A protein surface that mixes exposed strand backbone, hydrophobic side chains and charges of both signs poses a threefold chemical problem. A binder must satisfy hydrogen bonds, cover nonpolar atoms and accommodate the charges, all with a single fold. Such was the site on Hfq, a bacterial RNA-binding protein.

The target sequence was: MAKSQINVQDQFLNKVRKEKIWVNVQLTTGKELEGYITSFDNFSLILKSSTDQLIYKHAISCISPYDKTGKFQTFEEKPGT

The starting minibinder, 71 residues long, was: GDEDDAVVELSSAKSAKKWMKITKKRIEKYEKKIEDNKGDPEAAEKAKSYLEGAKKVYEALKEILEELEKS

All structures here were predicted, and every change in binding came from a computational model's assessment of those interfaces, with nothing measured.

At the start, the binder's Ala6, Val8 and Leu10 made backbone hydrogen bonds to the target's Tyr56, Leu54 and Asp52, pairing a short strand with Hfq. The binder's second helix lay across the target's Asp41, Asn42 and Ile46. Each round made replacements in the binder and was compared with the baseline, the best design up to that point.

Round 1 put glutamine in place of Arg26, a first-helix residue with no lasting target contact, and tryptophan in place of Tyr50, which rested on Hfq's Asn42 from the second helix. The variant underperformed the baseline in silico. It could not be placed reliably on the target, so no contacts were available to explain why.

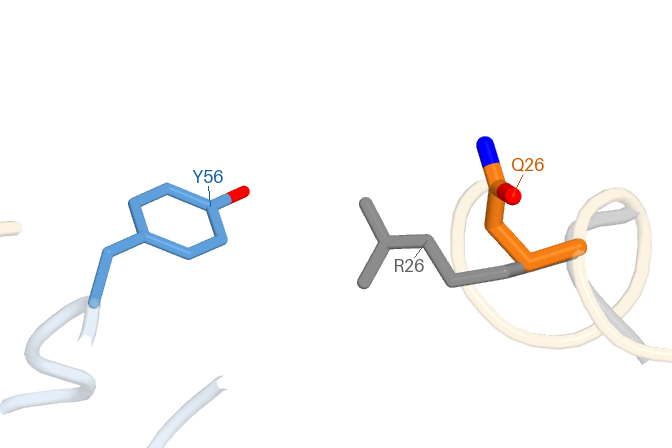
Glutamine (orange) in place of Arg26 (gray), with the target's Tyr56 (blue), the variant being overlaid on the earlier pose. Here and below, any dashes link polar atoms that lie close in one sampled model; the text follows the consensus of the predictions, so the two can differ.

Round 2 tried asparagine in place of the strand's Glu9, which hydrogen-bonded to the target's Thr51 and Gln53, and alanine in place of Ser11, a loop residue grazing Hfq's Asp52. In silico the result was a tie, and the baseline stayed. Both new residues only brushed the target, suggesting that the glutamate's hydrogen bonds were dispensable.

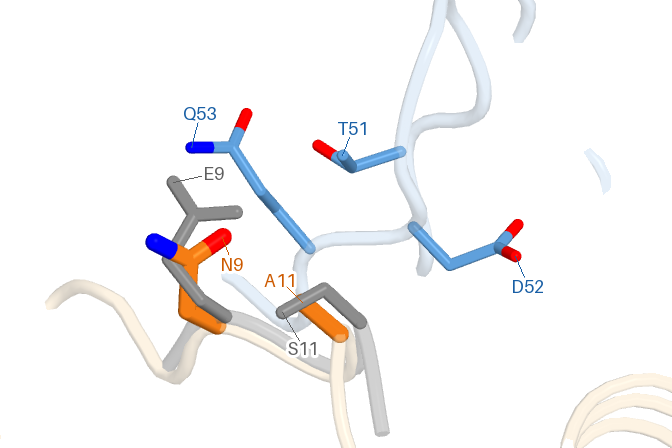
Asparagine in place of Glu9 and alanine in place of Ser11, with Hfq's Thr51, Asp52 and Gln53.

In round 3, arginine in place of that same Glu9 accompanied leucine in place of Asp5, a loop residue that skimmed the target's Tyr56. This pair underperformed in silico. No dependable binding arrangement emerged, and neither replacement could be singled out.

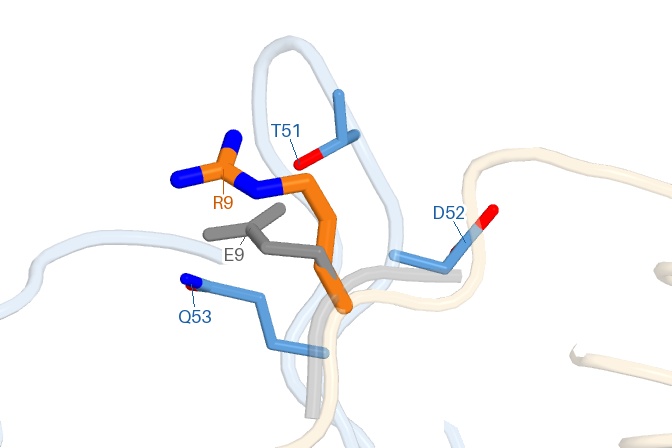
Arginine in place of Glu9, with Hfq's Thr51, Asp52 and Gln53.

Round 4 altered the N-terminal loop, with aspartate in place of Glu3 and tyrosine in place of Asp4, where neither original residue held on to the target. The variant ran level with the baseline in silico and was not kept. Tyr4 settled against Hfq's Tyr56 and the binder's Leu10 reached Hfq's Gln53, so added contact did not guarantee better predicted binding.

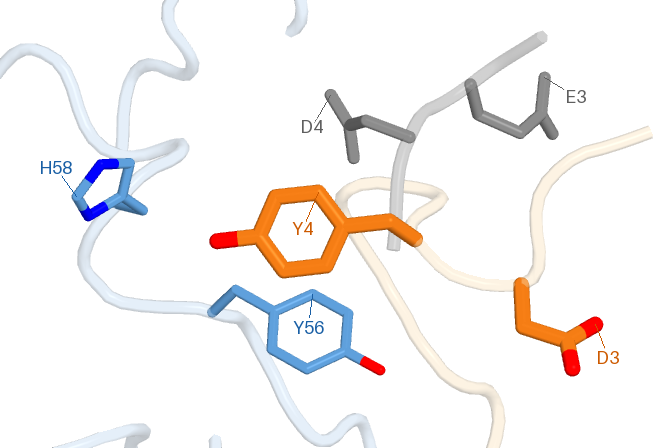
Tyrosine in place of Asp4 and aspartate in place of Glu3, with Hfq's Tyr56 and His58, the old binder overlaid on the new pose.

Round 5 introduced aspartate in place of Ser11, which grazed the target's Asp52, and glutamate in place of Ala60, which lightly met the target's Ser39 and Ile46 from the second helix. The design outperformed the baseline in silico and succeeded it. Glu60 hydrogen-bonded to Hfq's Thr38 and lay against its Thr38, Ser39 and Ile46, while Asp11 made no regular contact. The longer side chain plausibly filled space that alanine left open, despite the like charge of Hfq's Asp52 nearby, though it was not tested alone.

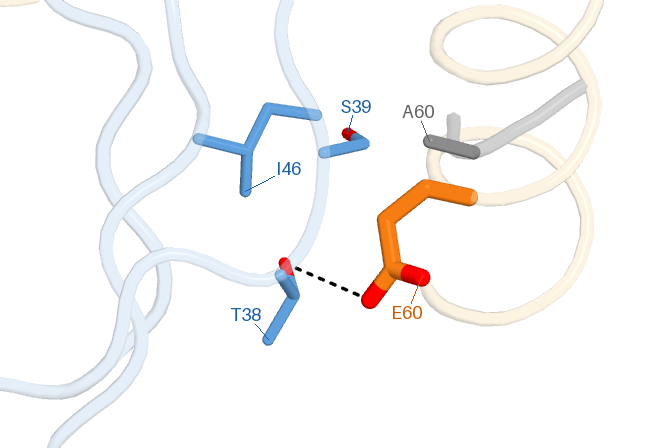
Glutamate in place of Ala60, with Hfq's Thr38, Ser39 and Ile46.

Round 6 combined tyrosine in place of Leu10 with threonine in place of Tyr30. The leucine nestled against the target's Ile46, Asp52 and Leu54, while Tyr30, in the first helix, brushed the target's Asn42 and Phe43. In silico the variant underperformed by a wide margin. No credible complex was predicted, perhaps because a rigid ring fitted poorly where leucine had been, although losing Tyr30 could also have mattered.

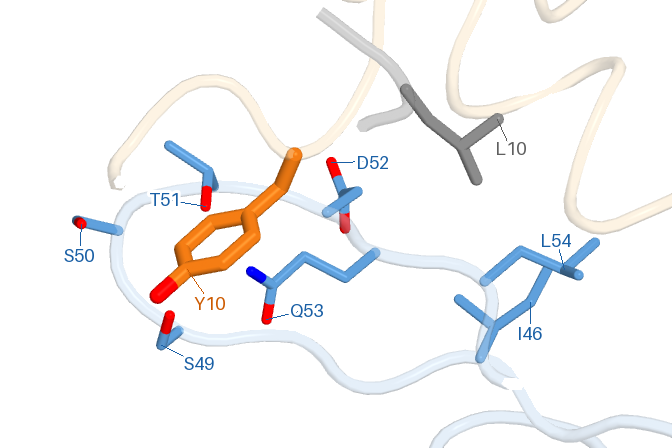
Tyrosine in place of Leu10, overlaid on the earlier pose, with target residues including Ile46, Asp52 and Leu54.

Round 7 placed proline in place of Glu60, the partner of Hfq's Thr38, and arginine in place of Ile64, which leaned on Hfq's Ile46 and Asp52. The pair underperformed severely in silico, leaving the binder's position unresolved. Either could have been responsible, since proline lacks the amide hydrogen a helix needs and arginine would bring charge to a partly hydrophobic contact.

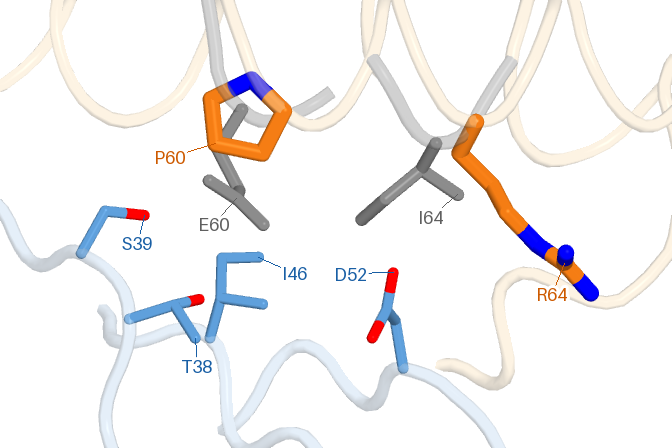
Proline in place of Glu60 and arginine in place of Ile64, with Hfq's Thr38, Ser39, Ile46 and Asp52.

For round 8, the replacements were asparagine in place of Asp5, at the fringe of the target's Tyr56, and glutamate in place of Tyr50, on the target's Asn42. Performance in silico was essentially unchanged, and the baseline remained. Asn5 had no stable partner, while Glu50 kept the contact with Asn42 and added a hydrogen bond. An aromatic ring seemed unnecessary there.

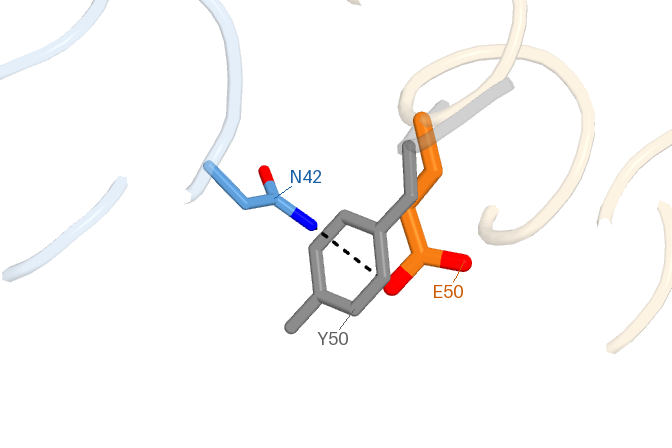
Glutamate in place of Tyr50, with Hfq's Asn42.

Round 9 paired methionine in place of Leu10, which covered Hfq's Ile46 and Leu54, with proline in place of Lys56, whose positive charge lay near Hfq's Arg17. The design greatly underperformed in silico and had no trustworthy placement. A proline in the middle of the second helix was a likely cause, but the loss of leucine's branched shape could not be excluded.

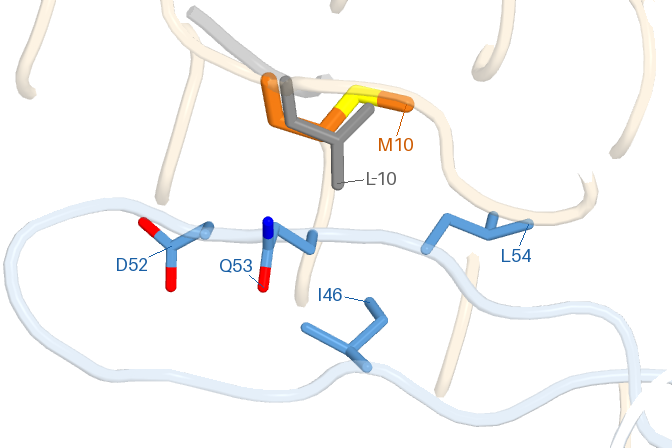
Methionine in place of Leu10, with Hfq's Ile46, Asp52, Gln53 and Leu54.

Round 10 used phenylalanine in place of Tyr50, on the target's Asn42, and arginine in place of Glu60, on the target's Thr38, Ser39 and Ile46. It roughly matched the baseline in silico and was set aside. Both residues preserved those contacts, and Arg60 formed a salt bridge with Hfq's Asp52 while approaching its positive Lys48. Reach and hydrogen bonding apparently mattered more at binder position 60 than the sign of the charge.

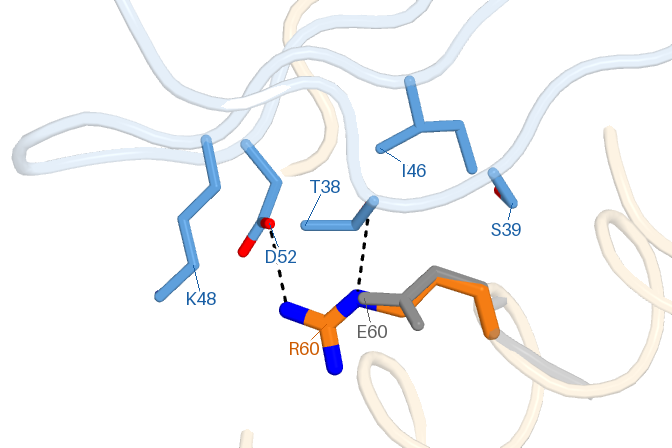
Arginine in place of Glu60, with Hfq's Thr38, Ser39, Ile46, Lys48 and Asp52.

In round 11, the second helix received asparagine in place of Ala54, which scarcely reached the target's Asp41, and methionine in place of Lys56, near the target's Arg17. Outperforming in silico, this design became the baseline. Asn54 met Hfq's Asp41 and hydrogen-bonded to its Asn42, while Met56 lay along Hfq's Arg17, Ser39 and Phe40. Closer packing and relief of charge repulsion probably outweighed the loss of a salt bridge that the binder's Arg26 had by then formed with Asp41.

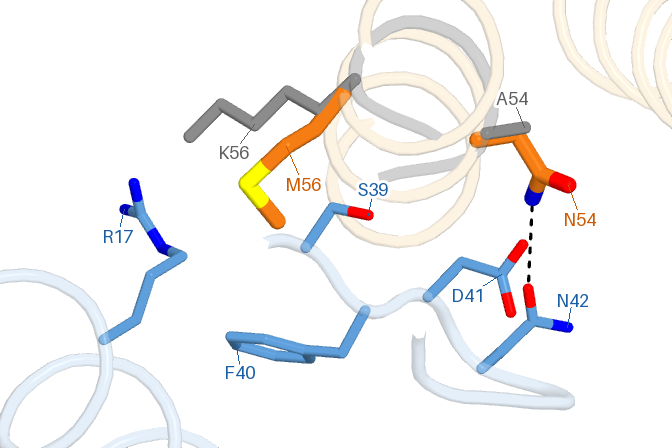
Methionine in place of Lys56 and asparagine in place of Ala54, with Hfq's Arg17 and Ser39 through Asn42.

Round 12 brought leucine in place of Glu3, glutamate in place of Ala6 and aspartate in place of Glu9. The old residues had, respectively, grazed Hfq's Lys31, paired with the backbone of its Tyr56 and hydrogen-bonded to its Gln53. The trio underperformed heavily in silico. No convincing complex formed, possibly because changes near both ends of the strand disturbed its pairing.

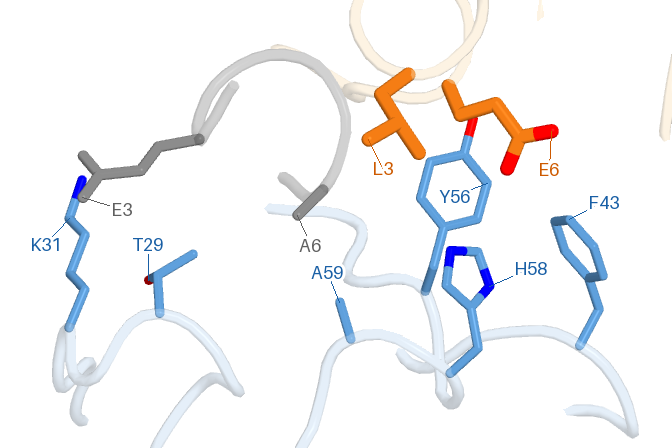
Glutamate in place of Ala6 and leucine in place of Glu3, overlaid on the earlier pose, with target residues including Lys31 and Tyr56.

Round 13 tested threonine in place of Glu9, on the target's Gln53; valine in place of Leu10, on its Ile46, Asp52 and Leu54; and glutamine in place of Met56, on its Arg17, Ser39 and Phe40. In silico, the combination underperformed. Thr9 shifted to Hfq's Thr51, and Gln56 hydrogen-bonded to Hfq's Arg17 and Phe40 backbone. Val10 kept its backbone bond but no longer covered Ile46 or Leu54, and the binder's Val8 also lost its packing against Leu54. The polar gains may not have repaid the lost hydrophobic contact.

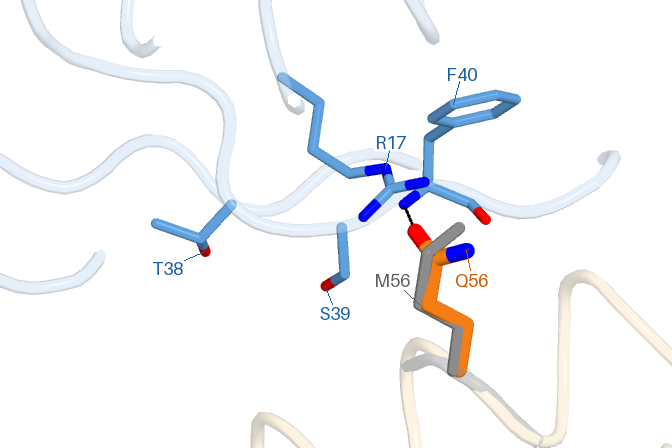
Glutamine in place of Met56, with Hfq's Arg17, Thr38, Ser39 and Phe40.

Round 14 repeated threonine in place of Glu9, now with lysine in place of Gly53, a second-helix residue just touching the target's Phe40 and Asp41. The variant underperformed the baseline in silico. Lys53 pressed on both and made a salt bridge to Hfq's Asp10, and the binder's Arg26 regained its bridge to Asp41. However, Thr9 made only glancing contacts, and the binder's Val8 and Leu10 lost packing against Hfq's Leu54 and Ile46, respectively. Looser packing along the strand again seemed the likely cost.

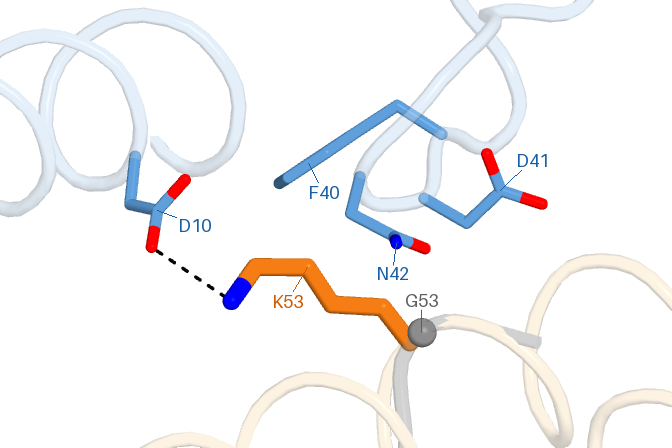
Lysine in place of Gly53, with Hfq's Asp10, Phe40, Asp41 and Asn42.

Round 15 put glycine in place of Ala6, the backbone partner of Hfq's Tyr56, and alanine in place of Ser15, a first-helix residue off the interface. The pair outperformed the baseline in silico and was carried forward. Gly6 kept the backbone bond, the binder's Asp5 gained a salt bridge to the target's Lys31, and its Val7 reached the target's Leu27. Glycine's flexibility may have let the strand settle, while Ala15, still without a partner, may have steadied its helix.

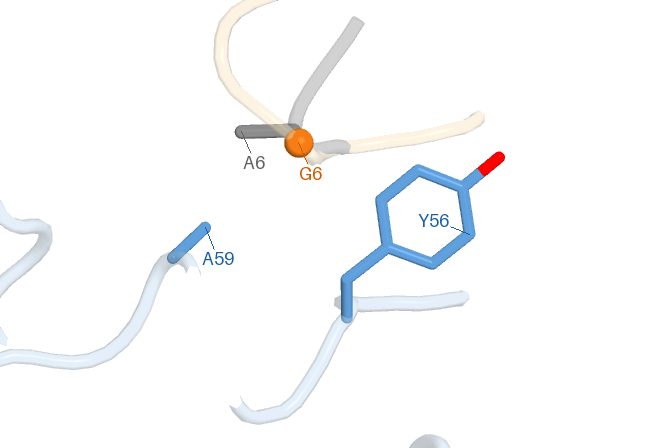
Glycine in place of Ala6, with Hfq's Tyr56 and Ala59.

Round 16 tried valine in place of Met56 and leucine in place of Val57, helix neighbors that together covered the target's Arg17, Ser39, Phe40 and Asp41. This design underperformed sharply in silico. Val56 reached only Hfq's Ser39, and Leu57 met Hfq's Ile46 instead of the old partners. All four side chains were hydrophobic, so the loss probably reflected length and shape.

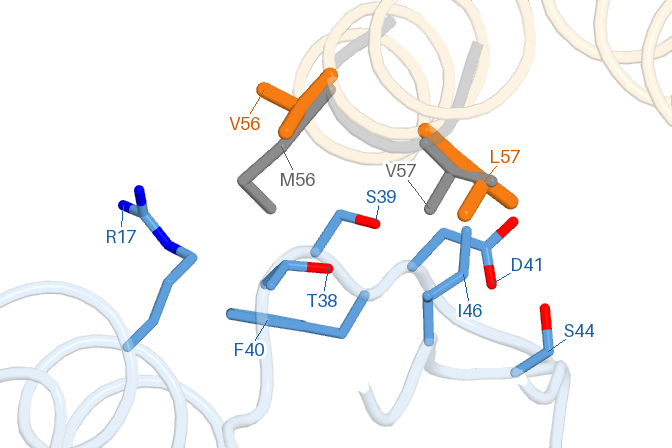
Leucine in place of Val57 and valine in place of Met56, with target residues including Arg17, Ser39, Phe40, Asp41 and Ile46.

In round 17, alanine in place of Gly6, opposite the target's Tyr56, came with lysine in place of Leu61, which bore on the target's Ile46 from the second helix. The variant underperformed drastically in silico, and its position on Hfq was uncertain. Since earlier baselines had tolerated Ala6, suspicion fell on lysine, whose charge would be costly to bury against isoleucine.

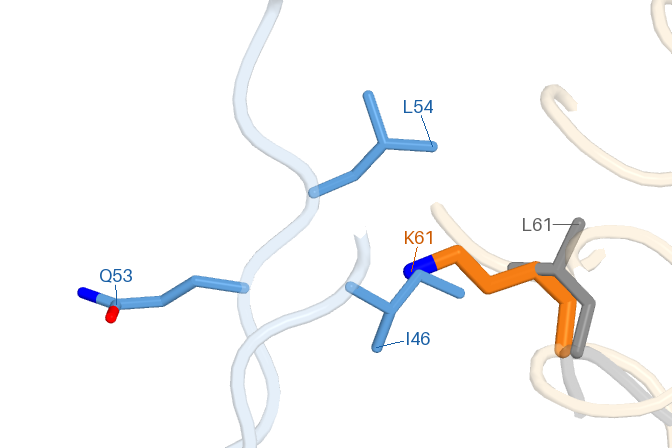
Lysine in place of Leu61, overlaid on the earlier pose, with Hfq's Ile46, Gln53 and Leu54.

Round 18 introduced proline in place of Asp2 in the N-terminal loop, and arginine in place of both Glu42 and Glu67 in the second helix. None of the old residues had a consistent target contact. The variant outperformed the baseline in silico and was adopted. Only Arg67 reached Hfq, forming a salt bridge with its Asp52 despite its nearby Lys48. That bridge was a plausible contributor, though the three replacements were not separated.

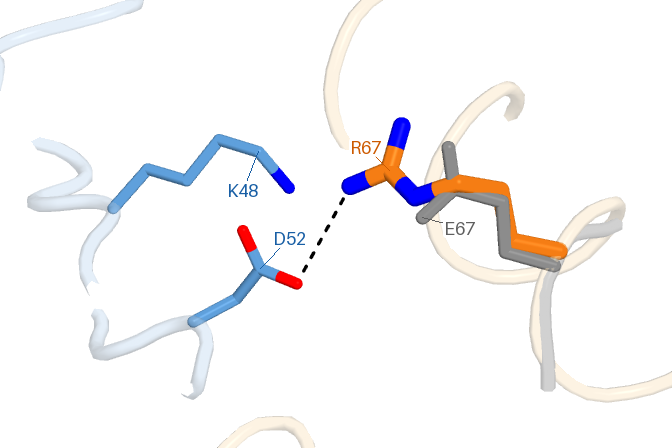
Arginine in place of Glu67, with Hfq's Lys48 and Asp52.

That design was the best overall and far outperformed the starting binder in silico. It carried Pro2, Gly6, Asp11, Ala15, Arg42, Asn54, Met56, Glu60 and Arg67.

Its sequence was: GPEDDGVVELDSAKAAKKWMKITKKRIEKYEKKIEDNKGDPRAAEKAKSYLEGNKMVYEELKEILERLEKS

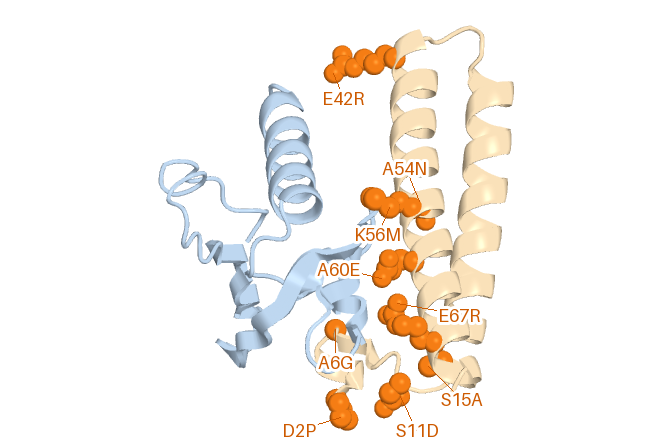
The whole final complex, with Hfq pale blue, the binder pale orange and side chains differing from the start as orange spheres.

The predictions favored a binder that paired its backbone at positions 6, 8 and 10 with the target's Tyr56, Leu54 and Asp52. They favored a small residue at binder position 6, with Val7, Val8 and Leu10 supplying hydrophobic packing, and Leu61 and Ile64 helping to cover the target's Ile46.

Along the binder's second helix, the preferred designs had a long, uncharged methionine at 56 beside Hfq's Arg17, a compact valine at 57, and a hydrogen-bonding asparagine at 54 facing Hfq's Asn42. Binder position 60 accepted a long polar side chain of either charge, position 67 suited an arginine reaching Hfq's Asp52, and position 50 was fairly permissive.

Because replacements always came in groups, these preferences remained inferences. The predictions went against designs with proline inside the second helix, charge at binder positions 61 or 64, departures from Leu10, or new polar contacts gained at the expense of hydrophobic packing along the paired strand.